The target is a cyclic nucleotide-binding domain-containing protein from Hyphomicrobiales.

Target sequence: MNRLTFRKGETISQRDTALTSLMIGRSGVVAIDERDDNETLELSRLAPGDFFGERGVLLGALEFADYRALTAAVIYEVPKDKIAQIMRERPAIAEELALLLDNRTRAEEALHRDDHPHASAHQLALSKRIRQLSMV

Starting minibinder sequence: MSEEEREKILILPAFKRDNPDPSEEEKEEIKKILGPELGRVLDKYYSLKKYFLKLVDKEGGNQ

Modelled complex:
């Protein structure tokens, strides 16, 4: 795995990138931004211990948002081959990652639907609760 | 509270490496707010977070 450092304001990962590593925050805050025409909407923030990239590692899918260092940040990059090894040795980790990915995917799909405000509120509530607990 | 002040509050835990997980009492209170389905997702998220923090600390060169 590799230790990466970012200065405040640096882009860590751009939208439409299929990450091949799980990105685990060790210090600093990472913002998750959605770009829409000429505006950027901050969807959420990641604190130390939070991670992203599971969509690319597990499915080869593209990230839907930009990841930006809101503060100076240290991130550990864990290659997908290492993640695959961990999942083989610890099947419970694989199940937990799949559950998390499923919930994140459903929330992202619901966020982009005008007809489902309940689902959008659900995603926002979940993201807010996770972030609040991470920042105790 | 201004947005700048809020960002400072959100950043403070990021400088602490050893932020504690919520107590079992705190978890139960949060699950009452979230409901059982989201409560299970929260439990799994904390399990993963704890595991990956240990992994990067053990293998990531902080040792």
């Amino acid at each position: 795995m590799n230790r990466l450092t970012f200065r405040k304001g640096e882009t860590i990962s751009q939208r439409d990138t299929a990450l091949t590593s799980l990105m685990i925050g060790r210090s600093g805050v990472v913002a998750i931004d959605e770009r829409d025409d000429n505006e950027t909407l901050e969807l959420s923030r990641l604190a130390p211990g939070d991670f992203f990239g599971e969509r690319g590692v597990l499915l080869g899918a593209l990230e839907f948002a930009d990841y930006r260092a809101l503060t100076a940040a240290v991130i550990y990059e864990v290659p997908k081959d290492k993640i695959a090894q961990i999942m083989r040795e610890r099947p419970a980790i694989a199940e937990e990652l799949a559950l998390l990915l499923d919930n994140r995917t459903r929330a992202e799909e619901a966020l982009h639907r005008d007809d489902h405000p309940h689902a959008s509120a659900h995603q926002l509530a979940l993201s807010k609760r996770i972030r609040q607990l991470s920042m105790v | 509270m201004s947005e700048e002040e809020r960002e400072k509050i959100l950043i403070l835990p990021a400088f602490k490496r050893d932020n504690p997980d919520p107590s079992e009492e705190e978890k139960e209170e949060i699950k009452k707010i979230l409901g059982p389905e989201l409560g299970r997702v929260l439990d799994k998220y904390y399990s993963l977070k704890k595991y990956f923090l240990k992994l990067v600390d053990k293998e990531g060169g902080n040792q």

All structures and binding outcomes here are computed predictions, not measurements.

## Step 1: A14→E/G61→D

Neither A14 in binder helix 1 nor G61 in helix 3 steadily touches the target. With both changed, the binder is predicted to bind about as tightly, and the starting design remains the template, the best so far. The pose shifts, and D61 forms a salt bridge with target R26 and a hydrogen bond to Y76. Binder V56 loses target M1, possibly offsetting this.

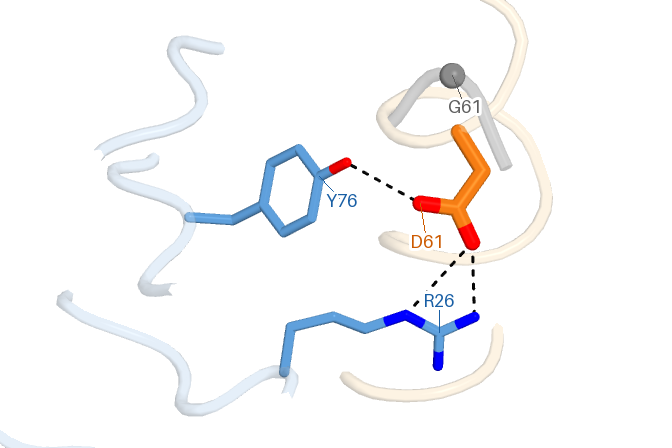
G61→D beside target R26 and Y76, with old side chains gray, new ones orange and target residues blue. Only one of the repeated predictions is pictured each time, with dashes for its possible hydrogen bonds; the text follows the consensus of the predictions, so the two can differ.

## Step 2: K49→T/Y51→V

Binder K49 touches target G49 and pairs with D50, while Y51 lies against target I86, R90 and I93. The variant is modelled to bind more weakly than the template. No reliable pose emerges, but losing the positive charge, the aromatic ring or both may be responsible.

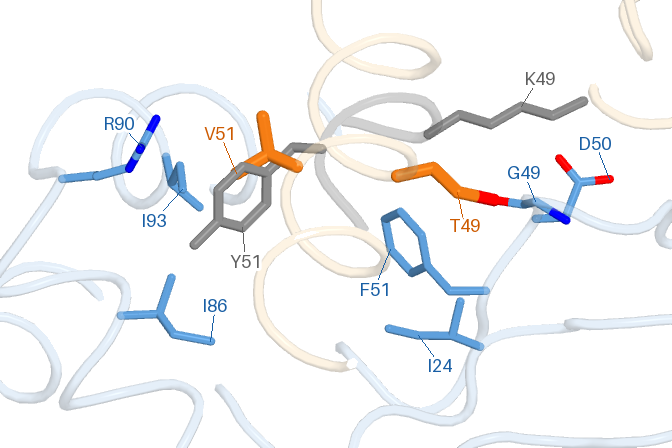
K49→T/Y51→V near target G49, D50, I86, R90 and I93.

## Step 3: L38→F/L53→E

These helix 3 leucines touch target L126 and G49, respectively. Predicted binding is down. The placement is uncertain, though a ring may crowd L126, and a carboxylate may poorly replace a nonpolar contact.

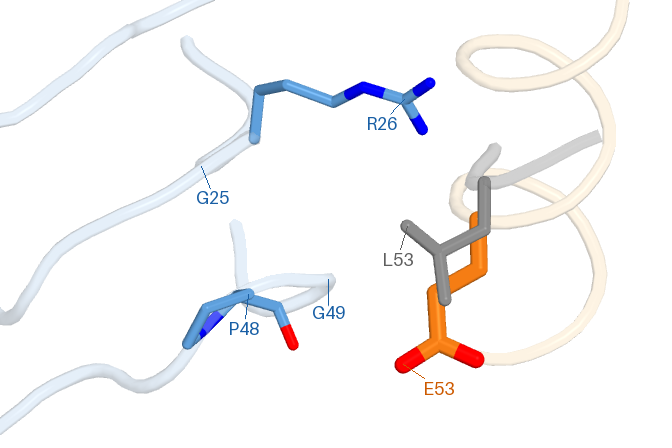
L53→E near target R26, P48 and G49.

## Step 4: V41→I/Y51→F

Binder V41 meets target N103, and Y51 covers target I86, R90 and I93. When both changes are applied, binding is expected to stay about level, and the template is kept. Both preserve much of the side-chain shape, which may explain the tolerance, although the pose is unresolved.

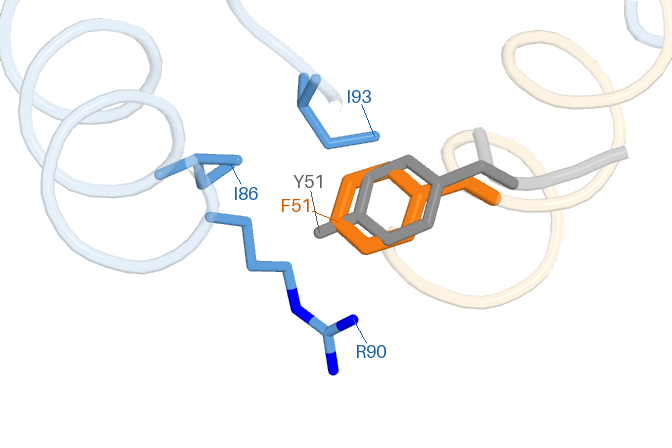
Y51→F beside target I86, R90 and I93.

## Step 5: L10→G/Y45→F

Binder L10 has no steady contact, whereas Y45 hydrogen-bonds to target D50 and rests on F51 and L100. In this variant, predicted recognition is poorer. There is no dependable pose, but phenylalanine cannot make that hydrogen bond, and glycine may loosen helix 1.

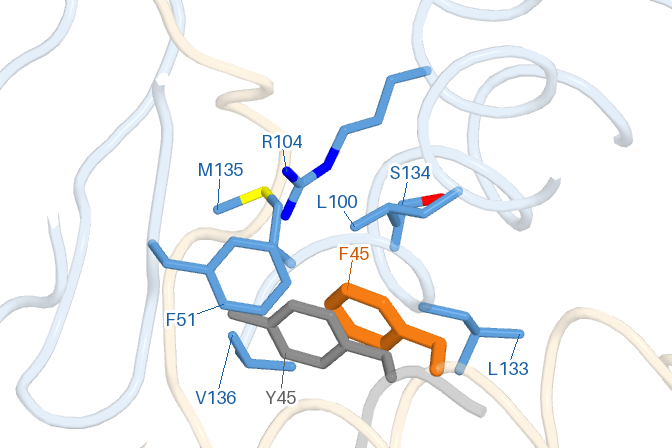
Y45→F near target F51, L100 and L133.

## Step 6: E7→D/L48→M

Binder E7 makes no lasting contact, while L48 sits among target F51, I93, E96, L97 and L100. Under these changes, interaction is predicted to be disfavoured. The new contacts are uncertain; flexible methionine may fit this largely hydrophobic patch less well than branched leucine.

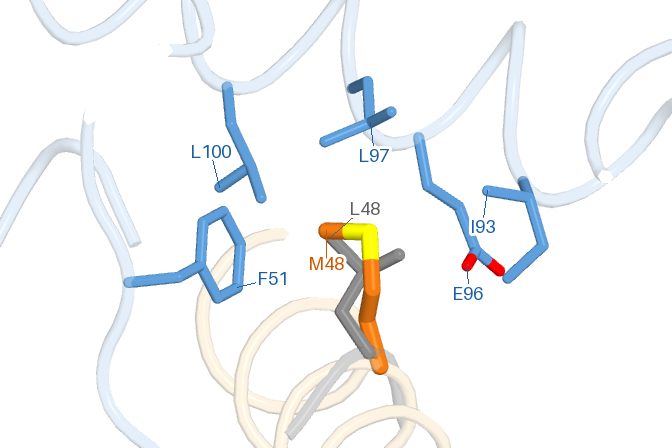
L48→M among target F51, I93, E96, L97 and L100.

## Step 7: Y45→H/F52→L

Binder Y45 bonds to target D50, and F52 nestles against target L22, I24, F51 and L97. With both replaced, the binder is predicted to bind less tightly. It cannot be placed reliably, but the smaller side chains may leave hydrophobic surface uncovered.

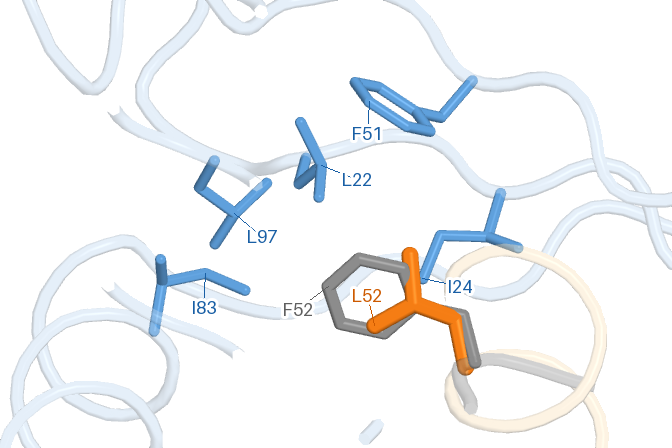
F52→L among target L22, I24, F51 and L97.

## Step 8: P13→E/V56→A

Binder P13 in helix 1 has no steady partner, while V56 touches target M1, I24 and Y76. This binder is computed to bind far more strongly and becomes the template.

The pose shifts. E13 hydrogen-bonds to target N103 and touches A107, and binder R6 and I9 reach the same target helix. A56 retains target Y76, while binder Y45 and L48 give up some packing. Replacing proline plausibly regularises helix 1 and helps it dock, although neither change is tested alone.

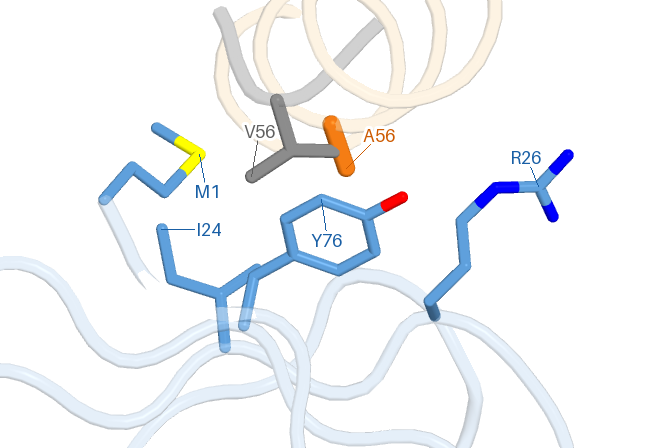
V56→A near target M1, I24, R26 and Y76.

## Step 9: R17→Y/F52→Y/L53→T

Binder R17 grazes target S127, F52 occupies its hydrophobic pocket, and L53 covers target P48 and G49. Predicted binding is sharply down against the new template. No trustworthy pose results. Burying a hydroxyl at position 52 could be costly, as could placing threonine in a helix.

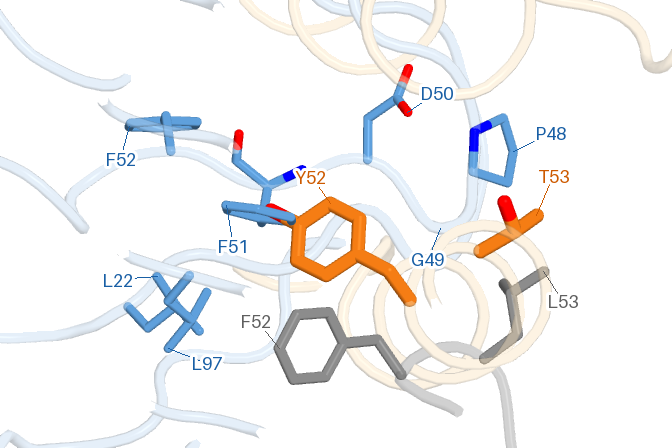
F52→Y/L53→T laid onto the earlier design's pose, near target L22, P48, G49, F51 and L97.

## Step 10: E29→L/F52→V

Binder E29 in helix 2 lacks a steady contact, while F52 meets target L22, I24, F51 and L97. When both are changed, binding is expected to weaken greatly. L29 remains unengaged and V52 reaches only target I24, although binder L55 gains target I86. An underfilled pocket is the likely cause.

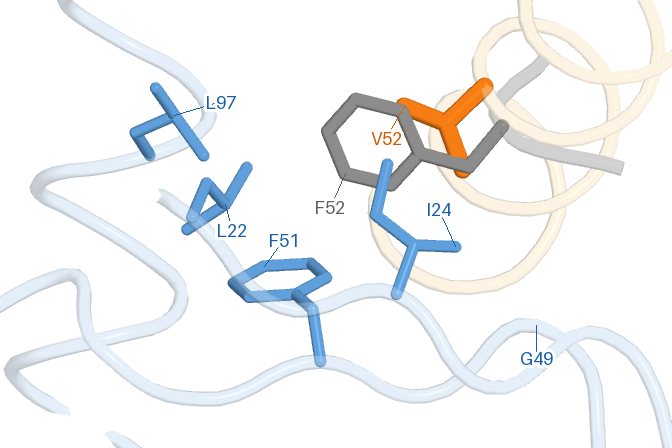
F52→V near target L22, I24, F51 and L97.

## Step 11: E13→M/D43→E/L53→K

Binder E13 bonds to target N103, D43 has no steady partner, and L53 lies on target P48 and G49. In this variant, modelled recognition is poorer. M13 touches target L111 instead, and K53 keeps only target G49. The lost hydrogen bond and P48 contact may outweigh packing gained along helix 3.

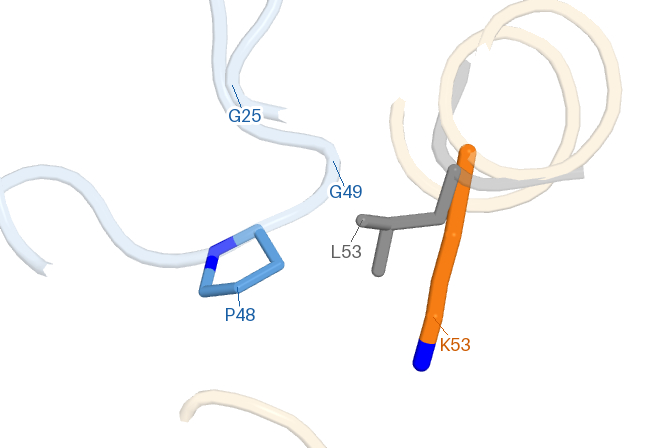
L53→K beside target G25, P48 and G49.

## Step 12: E5→D/K49→E

Binder E5 forms a salt bridge with target R106, and K49 rests on target G49. Under this pair, interaction is predicted to be disfavoured. D5 loses the bridge, and E49 puts negative charge beside target D50; both probably contribute. The pose also shifts, giving helix 1 new contacts but breaking the bond from binder E13 to target N103.

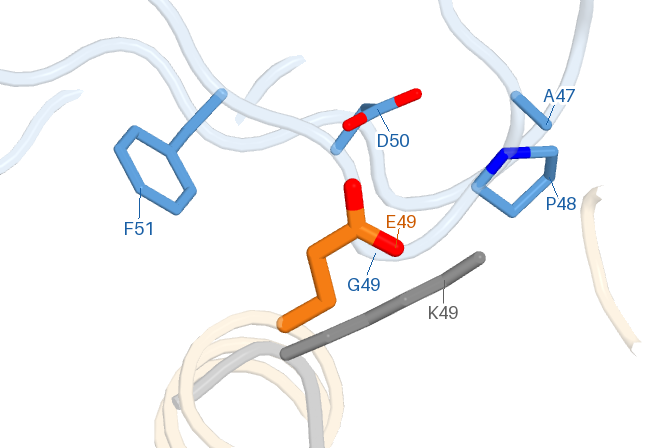
K49→E near target G49, D50 and F51.

## Step 13: L38→A/L48→E

Binder L38 now only brushes target N103 and R106, while L48 contacts target F51, I93, L97 and L100. With these changes, the binder is predicted to bind far less tightly. A38 makes no steady contact, and E48 trades the hydrophobic patch for like-charged target E96, probably the larger penalty. Binder E13 and V41 also lose target N103.

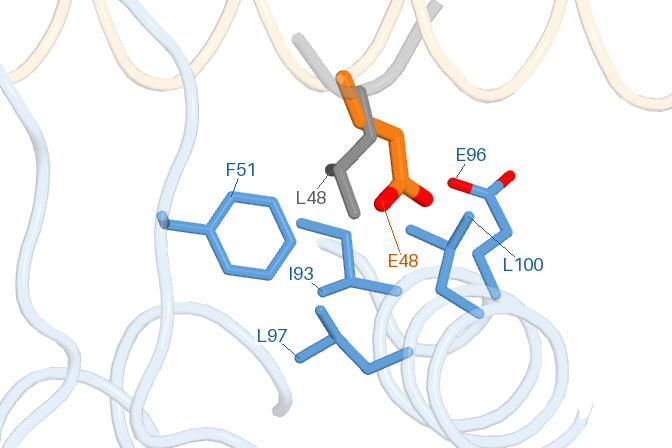
L48→E among target F51, I93, E96, L97 and L100.

## Step 14: D18→Q/G61→D

Binder D18 hydrogen-bonds to target S127, and G61 has no steady contact. This binder is modelled to bind more strongly than the template and replaces it. Q18 lies against S127, while D61, unlike in step 1, finds no partner. Binder R6 gains target R113, but R17 nears like-charged target R45, and K44 loses a salt bridge to target E96. These mixed contacts do not explain the gain.

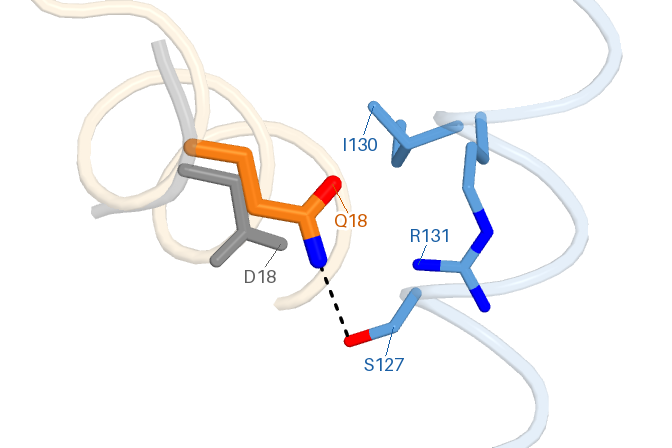
D18→Q beside target S127, I130 and R131.

## Step 15: I11→L/A14→E/A56→V

Binder I11 touches target I130, A14 skims it, and A56 meets target R26 and Y76. Predicted binding is up, and all three changes enter the template.

L11 spans target L126, R129 and I130. E14, unengaged in step 1, now hydrogen-bonds to target Q123 and lies along L126, S127 and I130. The restored V56 adds target I24 and a backbone hydrogen bond to R26. Together these plausibly outweigh packing lost by binder K44, L48 and Y51, and suggest that alanine was not essential to the gain in step 8.

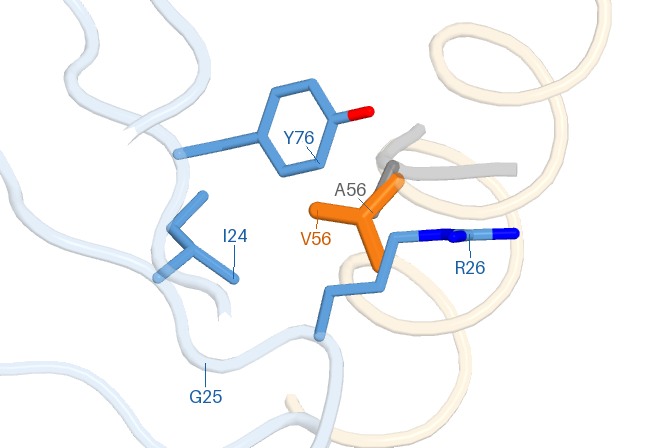
A56→V beside target I24, R26 and Y76.

## Step 16: E5→K/L11→F/Y45→W

Binder E5 pairs with target R106, L11 covers target L126, R129 and I130, and Y45 bonds to target D50. When all three are changed, binding is expected to weaken greatly, so the template stays. K5 faces like-charged R106, F11 loses steady contact, and W45 touches target D50 and L100 without the hydrogen bond. Binder L10 and E14 also lose packing, suggesting that repulsion and bulk unsettle helix 1.

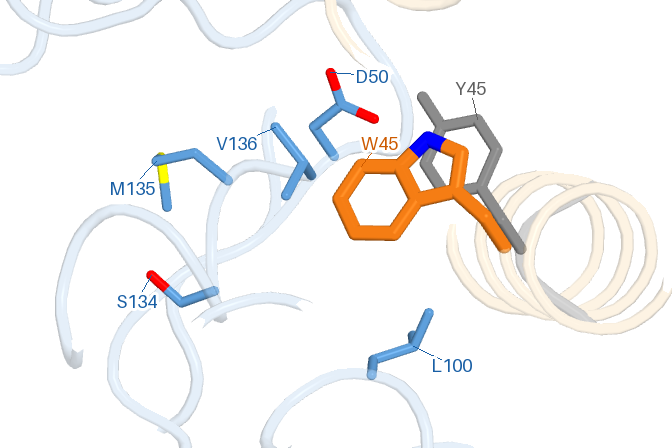
Y45→W near target D50, L100 and M135.

## Final design

The best design comes from step 15 and is predicted to bind far more strongly than the start. It carries I11→L/P13→E/A14→E/D18→Q/G61→D, and its interface is modelled with confidence.

Final sequence: MSEEEREKILLLEEFKRQNPDPSEEEKEEIKKILGPELGRVLDKYYSLKKYFLKLVDKEGDNQ

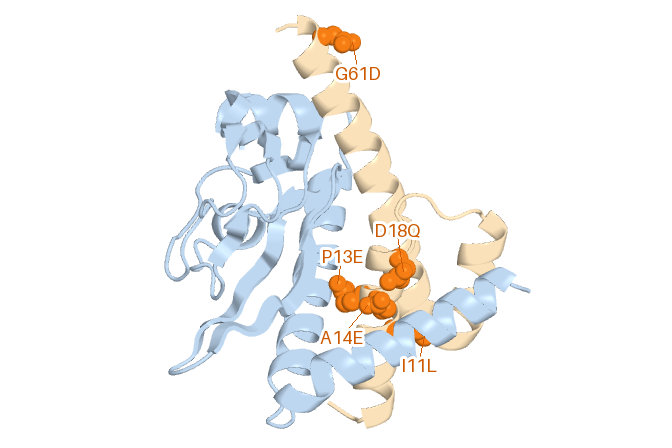
The final complex, with the target pale blue, the binder pale orange and side chains differing from the start as orange spheres.

## What the target wants

Because changes are always combined, individual preferences are inferred. On binder helix 3, the predictions favour leucine at 48 and phenylalanine at 52 against the hydrophobic surface of target L22, I24, F51, I93 and L97. Around these, they favour tyrosine at 45 to bond with target D50, lysine at 49, an aromatic ring at 51, leucine at 53 and a small nonpolar residue at 56.

They also favour a second contact face on a proline-free helix 1. Glutamates at binder positions 5, 13 and 14 meet target R106, N103 and Q123, respectively, while leucine at 11 and glutamine at 18 rest against target I130.

The predictions argue against charge at binder positions 48 and 53, smaller or more polar side chains at 52, and losing the hydroxyl at 45. They also disfavour a bulky ring at 11 and like charges facing target D50 or R106.